Client: Here is the target, a type II toxin-antitoxin system RelE/ParE family toxin from Alphaproteobacteria: MKAVRLRYAPEARRDLASIRAYISGQSGRRRAAIVTERIRDRIRGTRDMPETGVARPEFRPDCRFVVEHPYMIYYVFAHGEMVVLRILHAARDRDSIMRGVQEEALAFEASA
And here is the starting minibinder, 78 residues long: SSEDKKKEKEVEKLVEEIKKIIKEKEKETGKKIELEDAMDGIEDYIVEKPGIELWMFVVNNPKLLAKVERMLYDHLQQ

Backbone model:
């Protein structure tokens, strides 16, 4: 079997950079480095067993997430490739999910 | 804009520094560095030499981010 290829979507790189910037401003560069390093380590660990993430097919058919508290790491896994889609704070993630689902539903109905 | 071009040149310099670090790590460990490990190395370098604003400029510009990835990918194929 081929090794799982890991990729980051541009939005996920932006999410990670934003987390680093936010924590740097709040708690300093060392703390930001520790937190972002933990997130990246969780992603690499998930690469080893990408099917163990929690399925979220309501977002995309192959979407899963894992947690590096307090961050949720959303990814897709298909055809030997793991693509990290978003890295969101759990509180923001709930709000974003509800707003995204509602906005898509309303936009679809309004565009009829 | 000329300000964006100046930032792009700063990004190229950052990538050249990362290439040197990659080369040293590959010699020290005897292990090849993968693309996303090299991208992570940029973030590690930024902590030591403050460049968070420059990296935020890169990640907010998808074409520039893709260019950085290509530069590192090409280096890793050597």
């Amino acid at each position: 079997m081929k090794a799982v290829r890991l990729r980051y979507a541009p939005e996920a790189r932006r999410d990670l950079a934003s987390i680093r910037a936010y924590i740097s401003g709040q708690s300093g560069r060392r703390r930001a480095a520790i937190v972002t390093e933990r997130i990246r380590d969780r992603i690499r660990g998930t690469r080893d067993m990408p099917e163990t993430g929690v399925a979220r097919p309501e977002f995309r058919p192959d979407c899963r997430f894992v947690v590096e508290h307090p961050y949720m790491i959303y990814y897709v896994f298909a055809h030997g490739e793991m693509v990290v889609l978003r890295i969101l704070h759990a509180a923001r993630d709930r709000d974003s999910i509800m707003r995204g689902v509602q906005e898509e539903a309303l936009a679809f109905e309004a565009s009829a | 804009s000329s300000e964006d071009k100046k930032k792009e040149k700063e990004v190229e310099k950052l990538v050249e520094e990362i290439k040197k670090i990659i080369k040293e790590k590959e010699k020290e460990t005897g292990k090849k560095i993968e693309l996303e490990d090299a991208m992570d190395g940029i973030e590690d370098y930024i902590v030591e030499k403050p460049g968070i604003e420059l990296w935020m400029f890169v990640v907010n510009n998808p074409k520039l981010l893709a260019k950085v990835e290509r530069m590192l990918y090409d280096h890793l194929q050597q």
What does the site look like?

Consultant: It is strongly basic. The target offers R7, R13, R14, R20, R29, R40, R44 and R47, with small or greasy patches at L6, Y8, P10, L16, A17 and A21. The binder's helix 2 brings acids (E36, D37, D40, E43, D44), its helix 3 mostly greasy side chains (I52, M56, V59), and L65 on helix 4 sits against target P10. Both the structures and the binding effects discussed here are computed; plausible as they may be, nothing has been measured.

Client: The first candidate pairs E48D with L65H. E48, on helix 2, only grazes target R29, and L65 rests on target P10. Is binding increased, decreased or unchanged?

Consultant: Decreased, by a large predicted margin, so the working design stays as it is. The model finds no trustworthy placement for this candidate. E48D keeps its charge and L65H trades grease for polarity, but the contacts don't explain so large a loss.

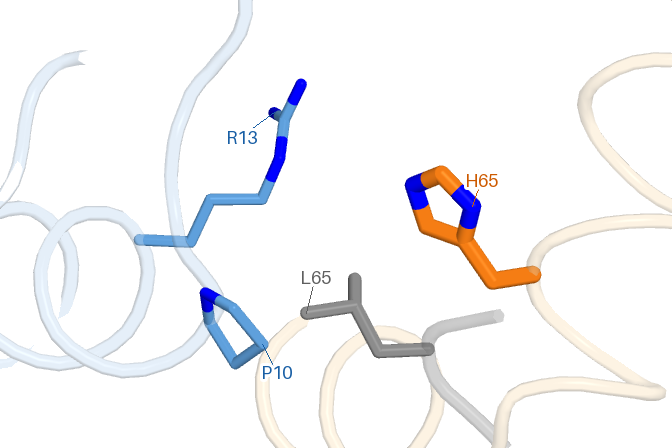
L65H near target P10 and R13, with the old side chain gray, the new one orange and the target blue. Here and below, any dashes link polar atoms that lie close in one sampled model; only those that persist from model to model count as bonds in the text.

Client: Next, E36R with D37H on helix 2. E36 packs on target R7 and Y8, hydrogen-bonds to the backbone of Y8 and forms a salt bridge with R13. D37 pairs with target R44. If I introduce both, does binding go down?

Consultant: Yes, it is predicted to drop sharply, and the working design is kept. No reliable pose remains. A likely reason is charge: E36R sets a positive side chain among the target's arginines, and D37H gives up an acid.

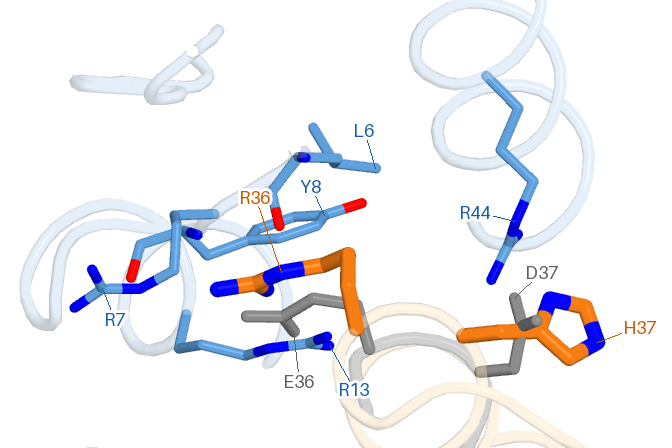
E36R and D37H, laid onto the working design's pose, near target R7, Y8, R13 and R44.

Client: What should I expect for target engagement from E43L with V47R? E43 forms salt bridges with target R20 and R40, packs on L16, and has a backbone hydrogen bond to R20. V47 packs on target R20 and A33, and its backbone bonds to R29.

Consultant: Probably much weaker engagement, so neither substitution is carried forward. The predicted complex loses its definition. One removes a negative charge and the other adds a positive one near arginines, which probably hurts, though the pair can't say which matters more.

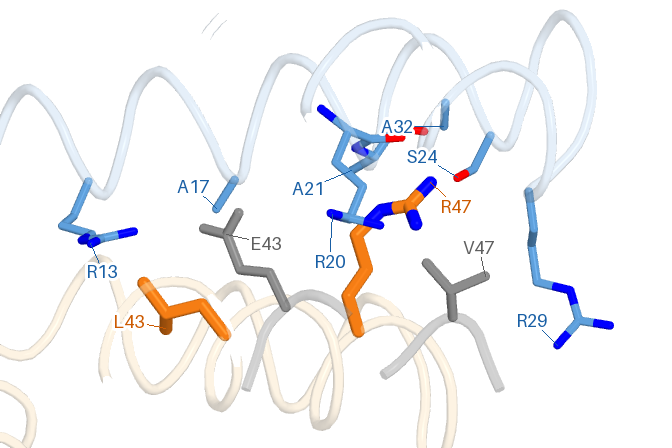
E43L and V47R, laid onto the working design's pose, near target R13, R20 and R29.

Client: Would E34D with P62S disrupt binding? E34, in the loop before helix 2, forms a salt bridge with target R47; P62, on helix 4, makes only slight contact with target R14.

Consultant: Yes, binding is predicted to be badly disrupted, and the working design stands. The model can't place this candidate with confidence. Aspartate keeps the charge but is shorter, so it may reach R47 less well. That alone hardly accounts for the size of the fall.

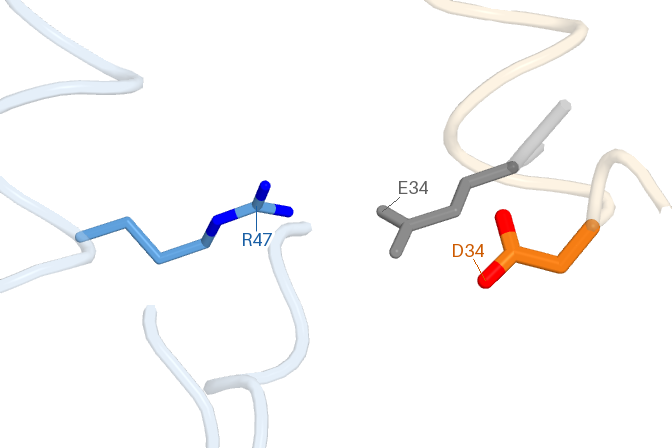
E34D near target R47.

Client: Now helix 3: I52F with V59Y. I52 packs on target A21, and V59 on R13, R14 and A17. Increased, decreased or unchanged?

Consultant: Decreased, again by a wide predicted margin; the working design is unchanged. There is no dependable pose to read. Both new side chains are larger, and the extra bulk may not fit against the small alanines.

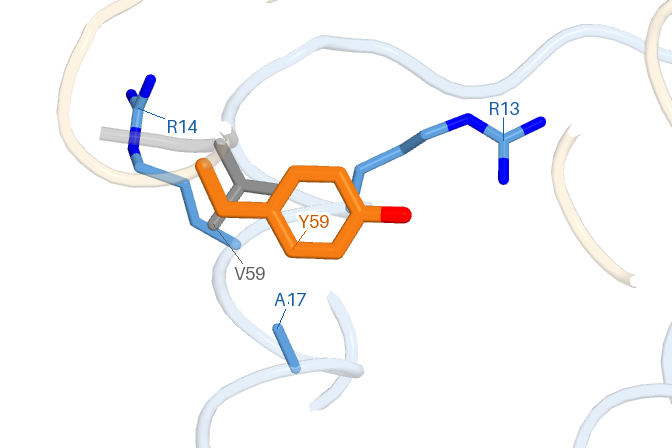
V59Y near target R13, R14 and A17.

Client: If I keep V59Y but use I52W instead, starting from the same contacts, does binding go down?

Consultant: Yes, a steep drop is predicted, and the working design remains. Once more the docking is unresolved. Tryptophan is bulkier still, so the same concern about size applies, but V59Y is in both candidates and neither position is tested alone.

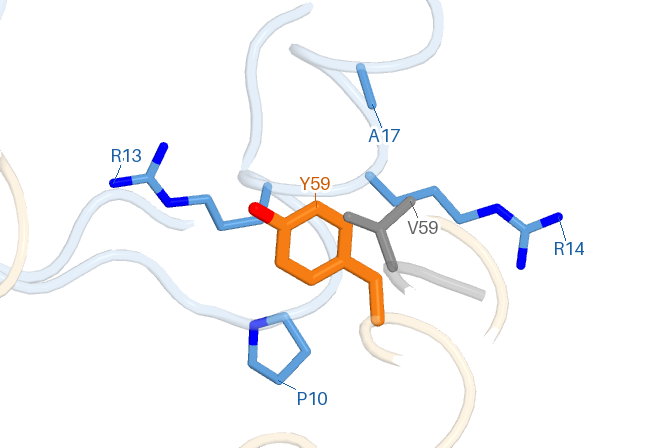
V59Y, from the candidate with I52W, near target P10, R13, R14 and A17.

Client: What about E36R with N60Y? E36 holds target R7, Y8 and R13 as before, and N60, on helix 3, hydrogen-bonds to target R14.

Consultant: Probably far weaker engagement, so the working design carries on. The model commits to no pose. Positive charge at 36 again faces target arginines, a plausible cause, while the share due to the larger N60Y can't be separated.

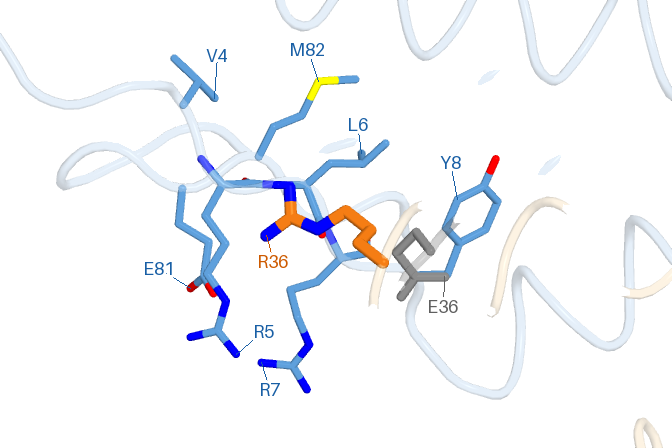
E36R, laid onto the working design's pose, near target L6, R7 and Y8.

Client: Would E43F with E48K disrupt binding? E43 has its salt bridges to target R20 and R40 and its packing on L16; E48 just grazes target R29.

Consultant: Yes, severely, by the prediction, and both substitutions are dropped. The interface can't be modelled with confidence. Together they remove two negative charges and add a positive one, a poor match for a basic surface.

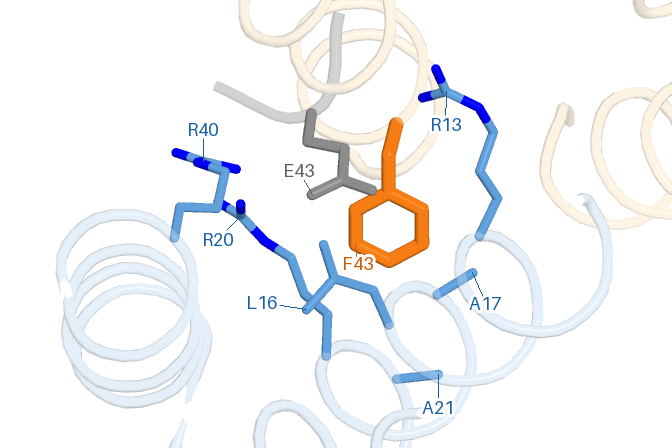
E43F near target R13, L16, R20 and R40.

Client: Then D40Q with E43Y. D40 bridges target R13, R40 and R44, packs on R40 and has a backbone hydrogen bond to it. E43 makes the contacts just described. How would you classify the effect?

Consultant: Decreased, and heavily, in the prediction; the working design holds its place. No convincing pose survives. Both replacements are polar but uncharged, so the likely loss is the salt bridges to the arginines.

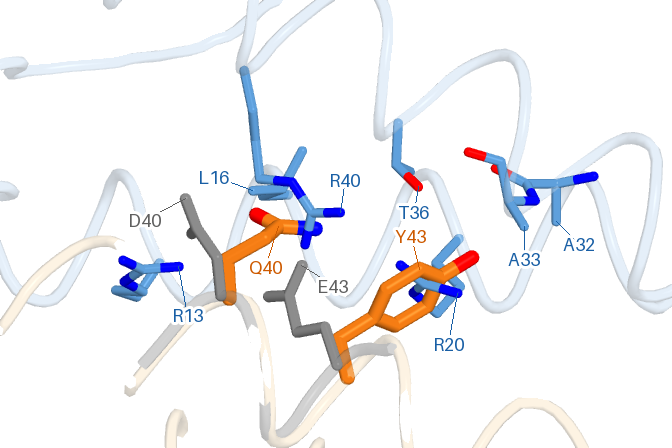
D40Q and E43Y, laid onto the working design's pose, near target R13, R20 and R40.

Client: If I introduce E36M with V59Y, does binding go down? E36 touches target R7, Y8 and R13; V59 packs on R13, R14 and A17.

Consultant: Yes, it is predicted to fall a long way, leaving the working design in place. The binding mode is lost to the model. Methionine can still offer grease but no charge for R13, which may be part of the problem; V59Y may be another.

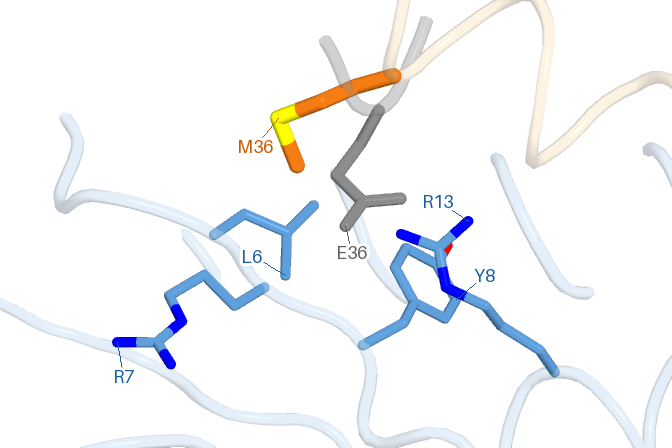
E36M near target L6, R7, Y8 and R13.

Client: Consider V47Y with E48A. V47 packs on target R20 and A33, with a backbone hydrogen bond to R29, and E48 hardly meets R29. What is the consequence for engagement?

Consultant: Probably much stronger engagement, so both substitutions enter the working design. Y47 still packs on target R20 and keeps the backbone bond to R29, while A48 has no lasting target contact. Elsewhere E43 gives up its packing on L16, and D44 comes near target E37, a like charge. These contacts don't explain the gain, and the pair doesn't show which substitution earns it.

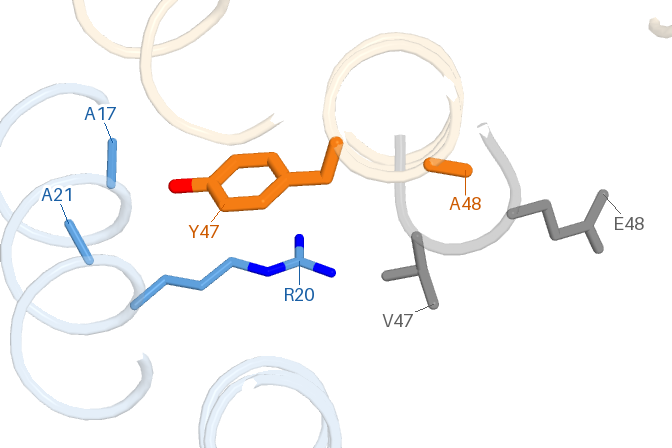
V47Y and E48A, with the old binder laid onto the new pose, near target A17, R20 and A21.

Client: On that new background, would E36R with D37H disrupt binding? E36 now also reaches target L6, forms salt bridges with both R7 and R13, and adds a backbone hydrogen bond to R13. D37 only brushes R44.

Consultant: Yes, predicted binding is strongly disrupted, and the working design keeps E36 and D37. The pose becomes unreliable here too. Since D37 has little contact to lose, the reversed charge at 36 is the likelier culprit, though still an inference.

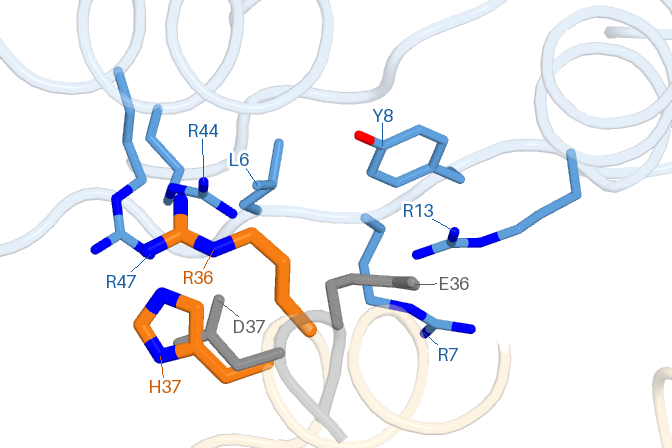
E36R and D37H, laid onto the working design's pose, near target R7, Y8, R13 and R44.

Client: And E43W with Y47E? E43 forms salt bridges with target R13, R20 and R40; Y47 packs on R20 and has its backbone bond to R29. Increased, decreased or unchanged?

Consultant: Decreased, by a large predicted step, so the working design is retained. The model offers no firm placement. This pair moves an acid from 43 to 47, and the new one evidently doesn't make up for the old. Position 43 may simply be better placed among the arginines.

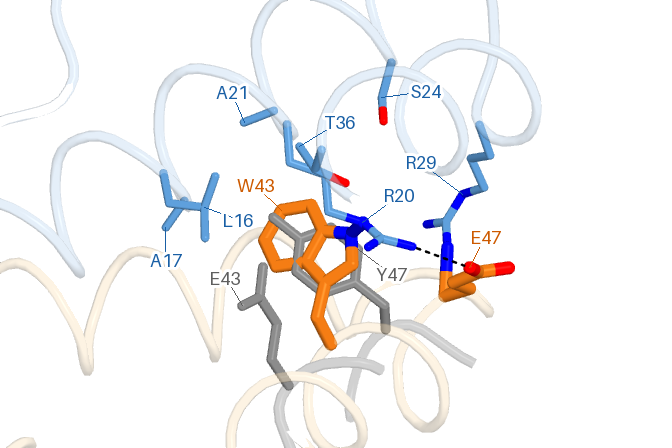
E43W and Y47E near target L16, R20 and R29.

Client: If I introduce D40R with V59T, does binding go down? D40 bridges target R13, R40 and R44. V59 packs on R13, R14 and A17, with a backbone hydrogen bond to R14.

Consultant: Yes, a very large drop is predicted, and the working design stays put. No credible pose emerges. Arginine at 40 would face three target arginines, so repulsion is a reasonable suspect; V59T's part is unknown.

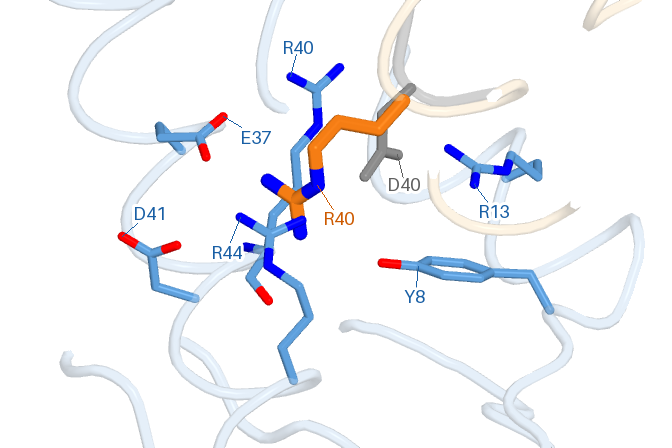
D40R, laid onto the working design's pose, near target R13, R40 and R44.

Client: D40E with D44E keeps every charge. D40 has the contacts just listed, and D44 bridges target R20 and R40 while sitting near E37. What happens to engagement?

Consultant: Probably far weaker engagement, and the working design is kept. This time the contacts can be compared. E40 holds R44 but loses its salt bridges to R13 and R40; E44 holds only R20. E36 loses its contacts with R7 and its bond to the Y8 backbone, while M39, L65 and E69 gain contacts with R13. The longer side chains seem to suit this interface less well.

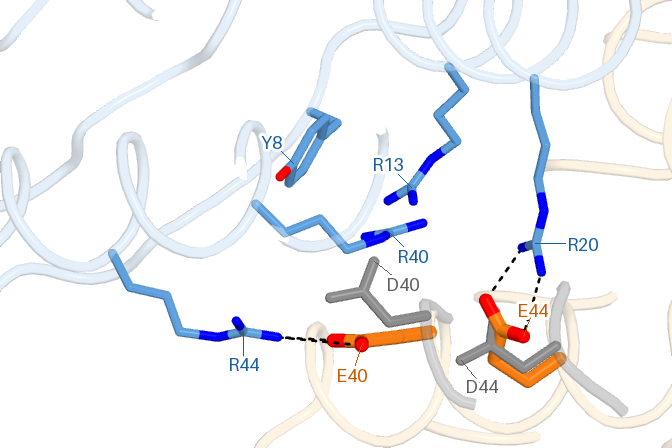
D40E and D44E near target R13, R20, R40 and R44.

Client: Would Y47V with L65H disrupt binding? Y47 packs on target R20 and has the backbone bond to R29; L65 packs on P10.

Consultant: No, it is predicted to enhance binding, a plain gain though smaller than the earlier one, and both substitutions join the working design. V47 still packs on R20 but loses the backbone bond to R29. H65 packs on P10 and also R13, and that added contact may help.

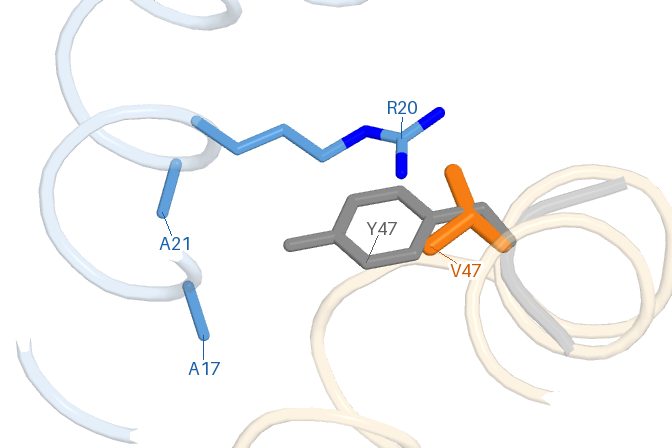
Y47V near target A17, R20 and A21.

Client: Next, D37T with E43A. D37 makes slight contact with target R44, and E43 bridges R13, R20 and R40. How do you classify it?

Consultant: Decreased, with a large predicted loss, so the working design is left alone. The model can't settle the complex. Losing the acid at 43, which has three arginine partners, is the more likely cause.

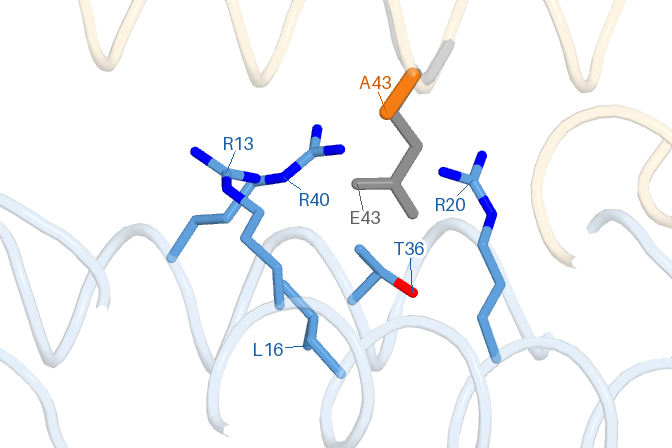
E43A, laid onto the working design's pose, near target R13, R20 and R40.

Client: So which design comes out best?

Consultant: The working design as it now stands, predicted to be far better than the start. With V47 restored, it differs only by E48A and L65H: SSEDKKKEKEVEKLVEEIKKIIKEKEKETGKKIELEDAMDGIEDYIVAKPGIELWMFVVNNPKLHAKVERMLYDHLQQ

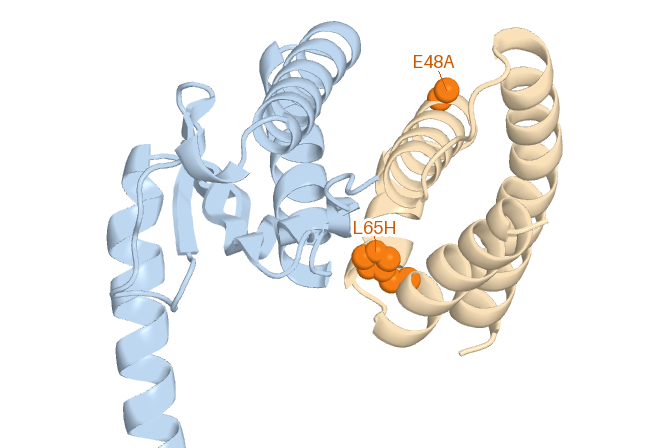
The whole complex, target pale blue and binder pale orange, with E48A and L65H as orange spheres.

Client: What does this target want from a binder?

Consultant: The predictions favor acids on helix 2, set against the target's arginines. E36, D40 and E43 carry most of that work, with D44 beside them and E34 reaching R47. Every candidate that neutralizes or reverses 36, 40 or 43 is predicted to do far worse, though always with a second substitution. Charge alone isn't enough: lengthening D40 and D44 together also costs a great deal.

On helix 3, keep modest greasy side chains at 52 and 59, facing A17 and A21. Larger aromatics there appear only in losing pairs, as does threonine at 59. N60 and P62 are best left alone, on thinner evidence.

Position 47 accepts valine or tyrosine against R20, whereas arginine and glutamate there appear only in failures. At 48, alanine is in both improved designs, for reasons the contacts don't show. Histidine at 65 suits P10 and R13 in the best design, yet it also appears in a losing pair with E48D, so its value may depend on its surroundings. Above all, avoid adding positive charge to the face that meets these arginines.